Engineer: What is the target?

Analyst: A bacterial recombinase domain-containing protein, possibly just one domain of it. The site spans helices and adjoining loops, mixing hydrophobic patches with charged side chains.

Engineer: The target sequence is: MRVDPEQAETEKLIYQLFLQGLSPYAIGKKLTGLGIKSPAGKDIWHQSSVKSILTNESVTGDTICINSKK

The starting antibody Fv is: VH: QVQLQQSGPELVRPGVSVKISCKGSGYTDTFYADHWVKQSHAKSLEWIGVFIPVTGKTNYNQKFKGRATMTVDKSSSTAYMELARLTSEDSAIYYCAREPLLVPDDDDYIYWGQGTSVTVSS VL: DIVLTQSPASLAVSLGQRATISCRASESVSDDEYGLLNWFQQKPGQPPKLLISAVTKLQSGVPARFIGSGSGTDFSLNIHPVEEDDTAMYFCQQTFSKHVTFGGGTKLEIK

In silico complex, binder last:
């Protein structure tokens, strides 16, 4: 099973923004304004889509955990 | 203070390419998005596209896709935009605009370069 | 692409009065969660400056006399009271679709 590199970088960005204090709402607004497509291929990133990524560690294949302190 | 310094004016013939640079100073991270915007004759603004250095992602306006190429040198905080096959309709002022992504309180800051005038003459 | 139509193209307003600039989108630039319509001010010889993001959010350092409103396809920028420093071009911008677009601009003069 292979992780899509472009999707993995977007999810890493989402984690980094969240750890720096941006809400899922703010993250979704940023991604939408930049024209980044969601995992479902949609143009609009609602906060529920962002929350789904933040709570599902297995999708990224990374060791980064949203519960670790930075 | 964050500043964006663009390369100087260009006077070129039709059919050639131009490459505009946009050097940032006062920056310490790569969490930003670099936009390029065309302004023809002080009126209409056209978005060319955006480059996100940390992810490597680009999003081009379809009108410019295949002619515009955006790149970034992260180590120097310098963005580049190359526009190929110039015509007289490409004569305009070209701006870089840098959007920080790590912005507290959900603010939307954007920093602009001073603009680069490109004149395409026959 | 979503076309943004600004009106009027030009207006002159007396000092201290109200200026209203309209921006109409060819498709909705908002849904139940987001409205992604921005306003920029551009003075002669300068790059654009972001005044308002997400329809109503006033940017840091921008006076409260600038008020954005609207939803769906109809948006406005209200300036009250108008001051001499407000002489500029004003542009709306949408970032709701994949391709960012701008309105054609409105020139505001203080008479």
């Amino acid at each position: 099973m292979r992780v899509d590199p472009e999707q993995a970088e977007t999810e890493k960005l989402i984690y980094q923004l969240f750890l720096q204090g941006l809400s899922p709402y703010a993250i979704g607004k940023k991604l939408t304004g930049l024209g980044i497509k969601s995992p479902a291929g949609k143009d609009i990133w609602h906060q529920s889509s962002v929350k789904s990524i933040l709570t599902n560690e297995s999708v990224t294949g990374d060791t980064i955990c949203i519960n670790s302190k930075k | 203070q964050v500043q964006l310094q663009q390369s100087g004016p260009e006077l070129v013939r039709p059919g050639v390419s131009v490459k505009i640079s946009c050097k940032g100073s006062g920056y310490t991270d790569t969490f930003y998005a670099d936009h390029w915007v065309k302004q023809s004759h002080a009126k209409s603004l056209e978005w060319i596209g955006v480059f996100i250095p940390v992810t490597g992602k680009t999003n081009y306006n379809q009108k410019f896709k295949g002619r515009a190429t955006m790149t970034v040198d992260k180590s120097s905080s310098t963005a580049y935009m190359e526009l190929a096959r110039l015509t007289s309709e490409d004569s305009a002022i070209y701006y870089c605009a840098r959007e920080p992504l790590l912005v507290p309180d959900d603010d939307d800051y954007i920093y602009w370069g001073q603009g680069t005038s490109v004149t395409v003459s026959s | 692409d979503i076309v943004l139509t600004q009106s009027p193209a030009s207006l002159a307003v007396s000092l201290g009065q109200r200026a209203t600039i309209s921006c109409r989108a060819s498709e909705s630039v908002s849904d139940d969660e987001y409205g992604l319509l921005n306003w920029f001010q551009q003075k002669p010889g300068q790059p654009p400056k972001l005044l308002i993001s997400a329809v109503t959010k006033l940017q840091s350092g921008v006076p409260a006399r600038f008020i954005g409103s609207g939803s769906g396809t109809d948006f406005s920028l209200n300036i009250h009271p108008v001051e001499e420093d407000d002489t500029a071009m004003y542009f709306c911008q949408q970032t709701f679709s994949k391709h960012v677009t701008f309105g054609g601009g409105t020139k505001l003069e203080i008479k």

Numbering runs sequentially along each chain. How does the antibody sit?

Analyst: The heavy chain covers target L13, L17, L34 and I36 and forms salt bridges with E6, K29 and K30. The light chain lies against target Y25, T32, G33 and the stretch from I44 to Q47. Nothing here is measured: structures and effects on binding are all computed.

Engineer: Do light D32P and light K98R together make the association less stable?

Analyst: No, it is predicted to become more stable, making this variant the incumbent. Light 32, in CDR-L1, has no steady target contact either way. In CDR-L3, lysine only grazes target G35 and K37, whereas arginine packs against both and D43, and hydrogen-bonds to the G35 backbone. That may outweigh the like charge of K37, but proline could also help by stiffening its loop, so the credit stays shared.

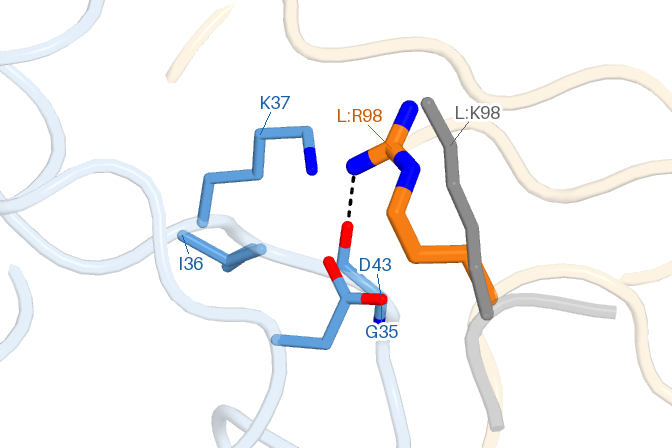
Light K98R beside target G35, I36, K37 and D43, with the old side chain gray, the new one orange and target residues blue. The close-ups each come from a single predicted structure, whose polar contacts are dashed; the description keeps to bonds found in a majority of the models.

Engineer: Is the heavy K57Y variant a poorer binder than the incumbent?

Analyst: No, it is a better predicted binder and takes over. This CDR-H2 position gives up a salt bridge with target E6, keeps its packing on I36, and gains hydrogen bonds to the backbone of L34, G35 and I36. Gripping that loop seems worth more than an exposed charge pair.

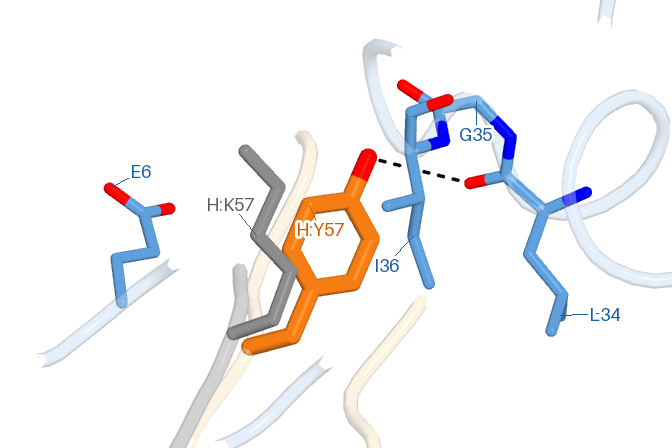
Heavy K57Y with target E6, L34, G35 and I36.

Engineer: Is light Y34W beneficial, detrimental or neutral?

Analyst: Detrimental, as modelled. Both CDR-L1 rings pack against target Y25, K29, T32 and W45, but tryptophan loses tyrosine's hydrogen bonds to T32 and the backbone of G28 and W45. The pocket apparently wants polar bonding as well as a ring.

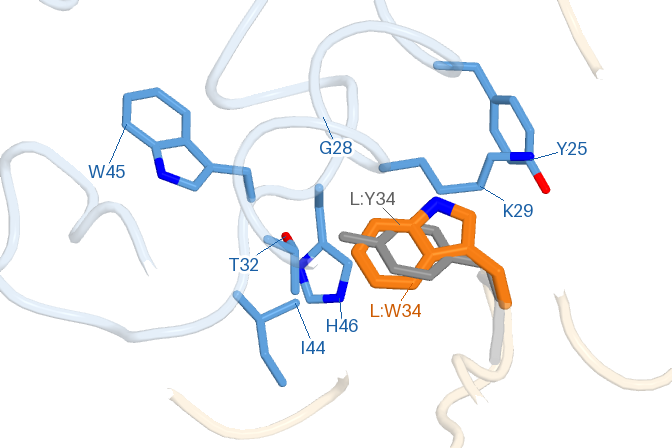
Light Y34W among target Y25, G28, K29, T32, I44, W45 and H46.

Engineer: Does light R98Y destabilize the complex?

Analyst: Yes, predicted stability falls. Tyrosine still packs on target G35 and K37, removes the like-charge pairing and makes a backbone hydrogen bond with D43. However, the bond to G35 goes, as do those from heavy Y57 to L34 and I36. Arginine probably helps hold this whole loop.

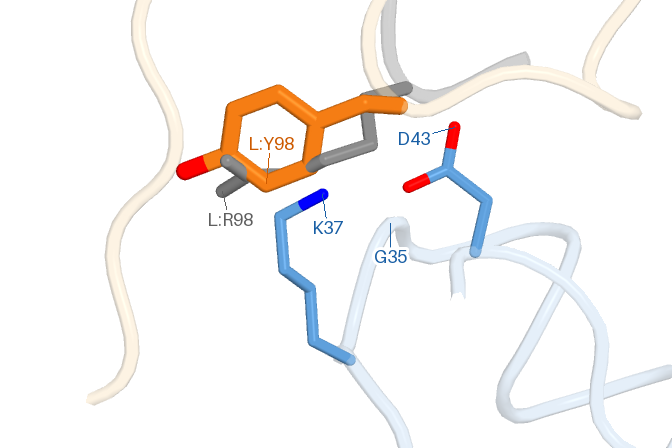
Light R98Y with target G35, K37 and D43.

Engineer: Does heavy T55D give a poorer binder?

Analyst: Yes, a poorer one by prediction. This CDR-H2 threonine packs on target E9 and L13, while aspartate keeps only E9. Losing the hydrophobic contact probably hurts, and an acid beside glutamate may add to the cost.

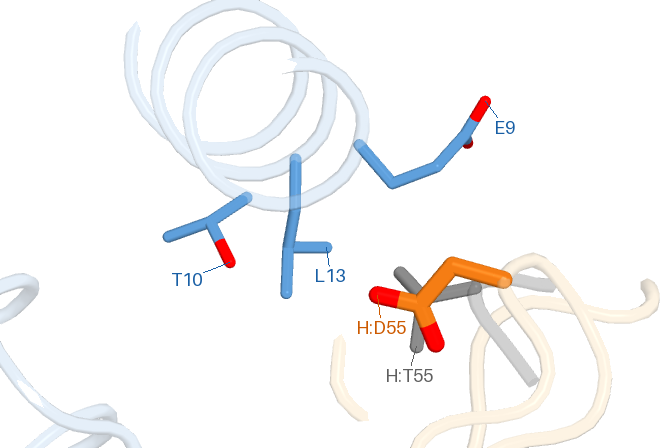
Heavy T55D near target E9, T10 and L13.

Engineer: Which label fits light L36M?

Analyst: Strongly detrimental in the prediction. The CDR-L1 leucine rests on target T32, and methionine reaches K29 too. Meanwhile heavy D108 switches its salt bridge from target K30 to K29, and heavy Y57 loses its bond to I36. The longer, flexible side chain may disturb the wider fit.

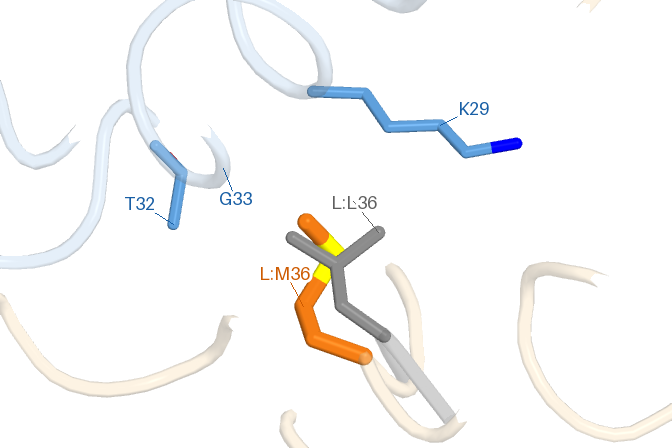
Light L36M with target K29, T32 and G33.

Engineer: Do heavy A33F and light E33N make the association less stable?

Analyst: Yes, far less in the model, which finds no reliable pose. The CDR-H1 alanine only brushes target L34, and phenylalanine may not fit there. The CDR-L1 glutamate packs on target Y25 and H46 and bonds to the Q47 backbone, which shorter asparagine might miss. Either swap could be responsible.

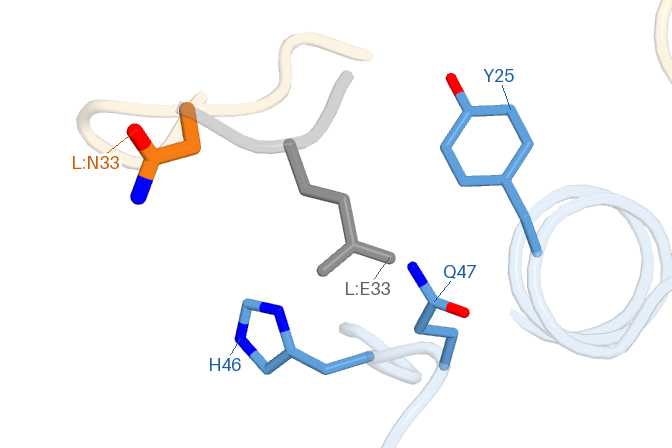
Light E33N with target Y25, H46 and Q47.

Engineer: Is heavy L101E a poorer binder than the incumbent?

Analyst: Yes, it is predicted to be much poorer, and its placement is uncertain. This CDR-H3 leucine sits loosely among target L13, L17, L22, K30 and L34. Despite the lysine, those surroundings are mostly hydrophobic, so burying a carboxylate is likely to be costly.

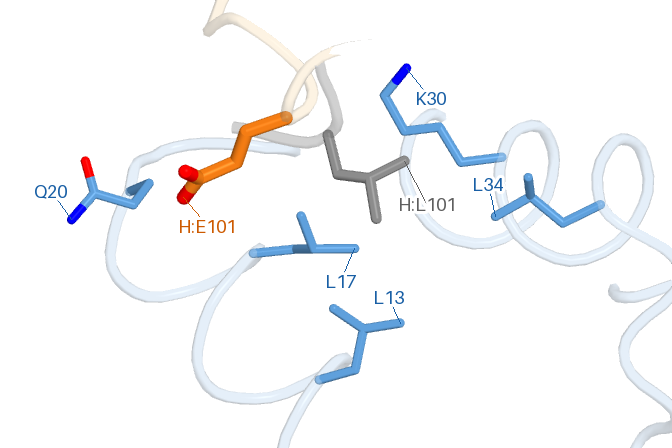
Heavy L101E laid onto the earlier design's pose, with target L13, L17, Q20, K30 and L34.

Engineer: How would you label light D31R with light T95R?

Analyst: Detrimental, by prediction. In CDR-L1, arginine trades aspartate's hydrogen bond with target H46 for packing on I44, and neighboring light E33 loses H46 and Q47. In CDR-L3, arginine keeps threonine's contact with target G33 and adds a bond to its backbone. That gain apparently fails to cover the losses, though the swaps cannot be judged separately.

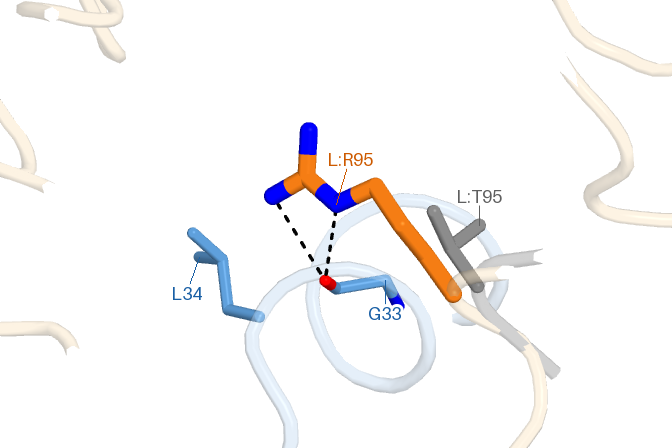
Light T95R beside target G33 and L34.

Engineer: Does heavy Y57R weaken the association?

Analyst: Yes, the predicted weakening is large, and no dependable pose emerges. Arginine could in principle pair with target E6, but it presumably cannot reproduce tyrosine's fit along L34, G35 and I36.

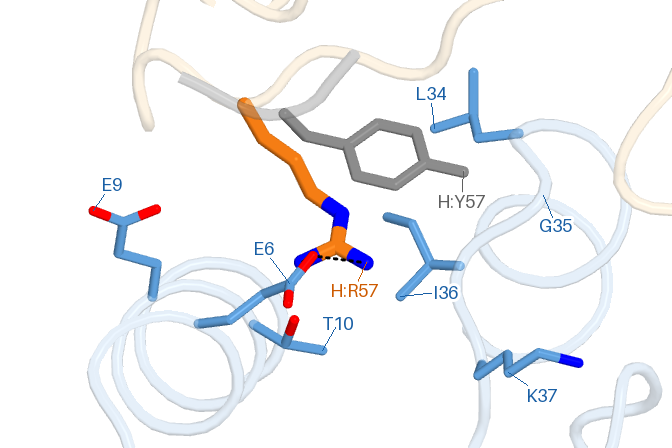
Heavy Y57R with target E6, E9, T10 and L34 through K37.

Engineer: Do heavy Y57G and light D31E make a poorer binder?

Analyst: Yes, a far poorer one as computed. Glycine abandons the packing and backbone bonds along target L34 to I36, retaining only a faint contact with E6. Glutamate shifts from target H46 to I44, and light E33 again loses H46 and Q47. The missing tyrosine is a plausible cause, but this variant does not isolate it.

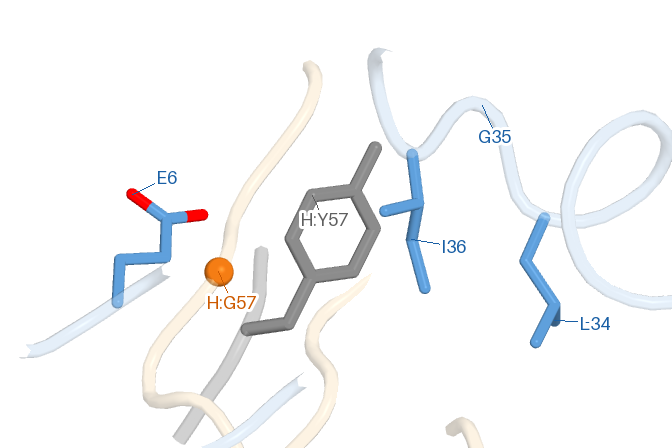
Heavy Y57G with target E6, L34, G35 and I36.

Engineer: Is light T95V beneficial, detrimental or neutral?

Analyst: Detrimental, in the model. Both residues pack on target G33, so the contacts leave this unexplained. Valine has threonine's shape without its hydroxyl, which hints that polarity matters here.

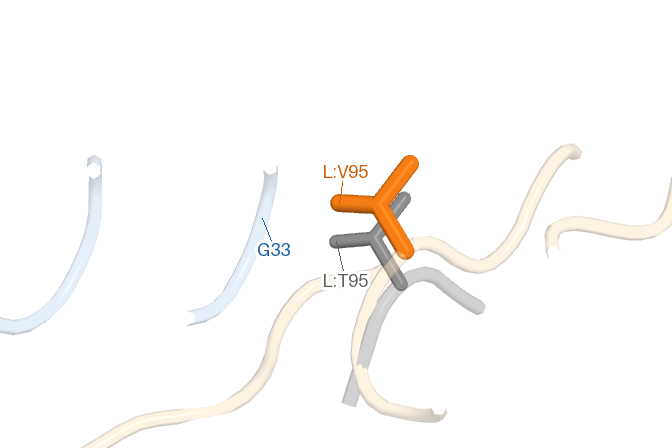
Light T95V against target G33.

Engineer: Does heavy T55S make the complex less stable?

Analyst: Yes, that is the prediction. Like aspartate, serine keeps target E9 and loses L13. Since it adds no charge, the shared problem is probably the absence of threonine's methyl group.

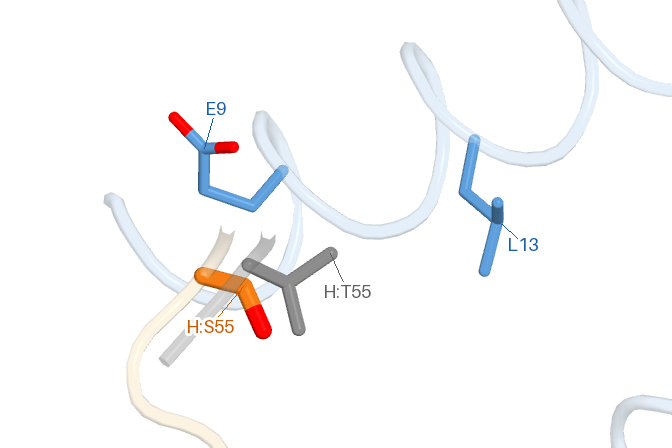
Heavy T55S with target E9 and L13.

Engineer: Is light L36F a poorer binder than the incumbent?

Analyst: Yes, far poorer by prediction. The ring still meets target T32, but heavy I52 loses L34, heavy Y57 loses its I36 bond, and light D31 stops packing on H46. New contacts from light Y34 and heavy D108 do not rescue it. As with methionine, departing from leucine's shape seems to unsettle distant contacts.

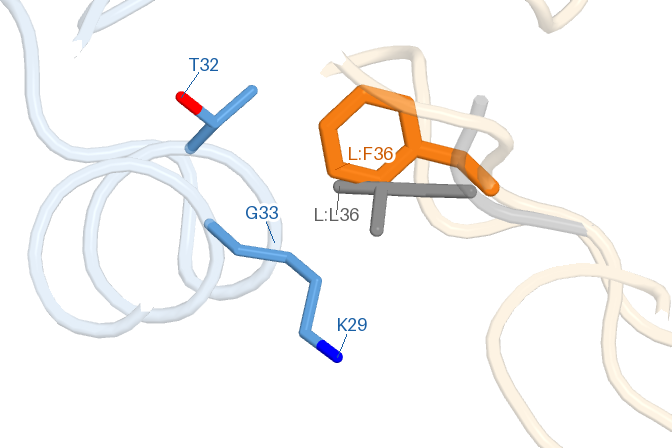
Light L36F with target K29, T32 and G33.

Engineer: What label does heavy L102I get?

Analyst: Beneficial, as predicted, so it becomes the incumbent. This CDR-H3 residue keeps target Q20 and lets go of L17, while heavy P100 gains a backbone hydrogen bond with target K30. Isoleucine's branching near the backbone may favor a better loop shape, though that is an inference.

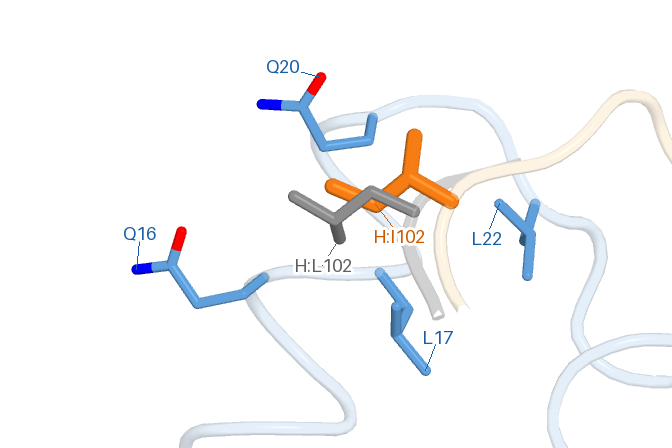
Heavy L102I with target Q16, L17, Q20 and L22.

Engineer: Does light K57N destabilize the association?

Analyst: No, predicted stability is about the same, and the incumbent stays. The CDR-L2 lysine has no lasting target contact and asparagine merely skims target K29, so the position appears peripheral.

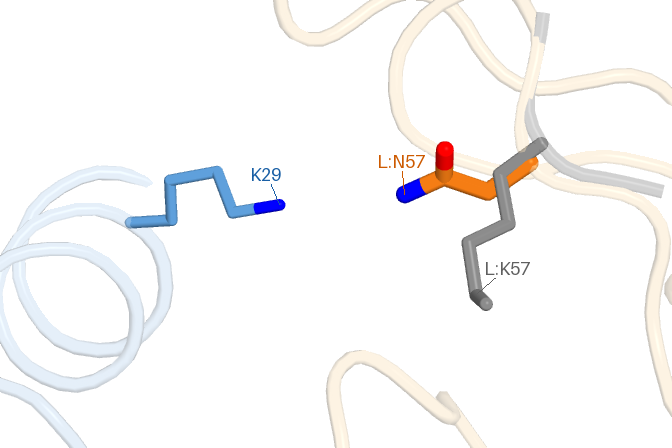
Light K57N near target K29.

Engineer: Is light D31N a poorer binder?

Analyst: No, it is modelled as equivalent, and is not carried forward. The hydrogen bond to target H46 gives way to glancing contacts with I44 and H46. Heavy P100's bond to K30 also goes, along with some CDR-L1 packing on Y25 and W45. Neither bond looks essential, so losing the H46 bond probably does not by itself explain the earlier light 31 variants.

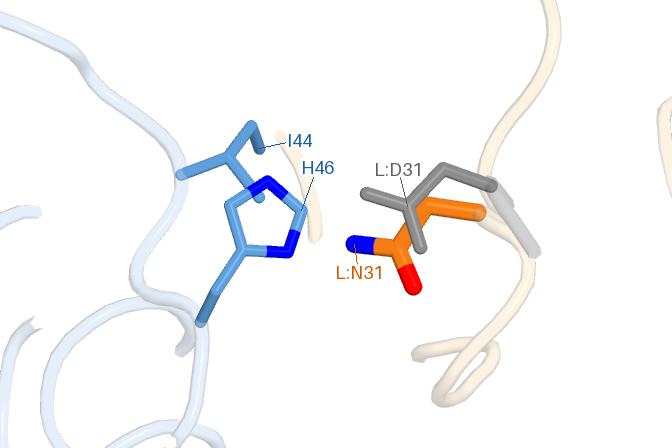
Light D31N with target I44 and H46.

Engineer: Which design is best overall?

Analyst: The one with heavy K57Y, heavy L102I, light D32P and light K98R. It is predicted to bind far better than the start, with a confidently modelled interface.

Its sequence is: VH: QVQLQQSGPELVRPGVSVKISCKGSGYTDTFYADHWVKQSHAKSLEWIGVFIPVTGYTNYNQKFKGRATMTVDKSSSTAYMELARLTSEDSAIYYCAREPLIVPDDDDYIYWGQGTSVTVSS VL: DIVLTQSPASLAVSLGQRATISCRASESVSDPEYGLLNWFQQKPGQPPKLLISAVTKLQSGVPARFIGSGSGTDFSLNIHPVEEDDTAMYFCQQTFSRHVTFGGGTKLEIK

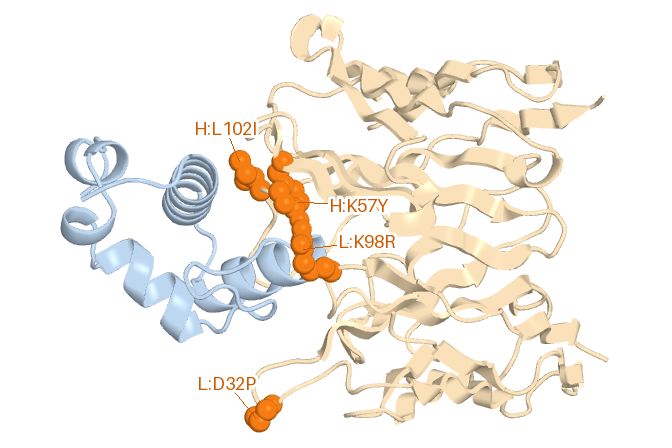
The whole final complex, with the target pale blue, the binder pale orange and side chains that differ from the start as orange spheres.

Engineer: What does this target want from a binder?

Analyst: The predictions favor side chains that hydrogen-bond to its exposed backbone while packing against it: heavy Y57 and light R98 along target L34 to K37, and light Y34 between target T32 and W45. Heavy E99, D106 and D108 supply acids for target K29 and K30, though no swap tests them.

They also favor precise shapes: threonine at heavy 55 against target L13, isoleucine at heavy 102 against Q20, leucine at light 36 against T32, and threonine at light 95 against G33. Light 31 and light 57 tolerate asparagine. They argue against an acid at heavy 101, a longer or bulkier residue at light 36, and trading either key tyrosine for a side chain that cannot keep its hydrogen bonds.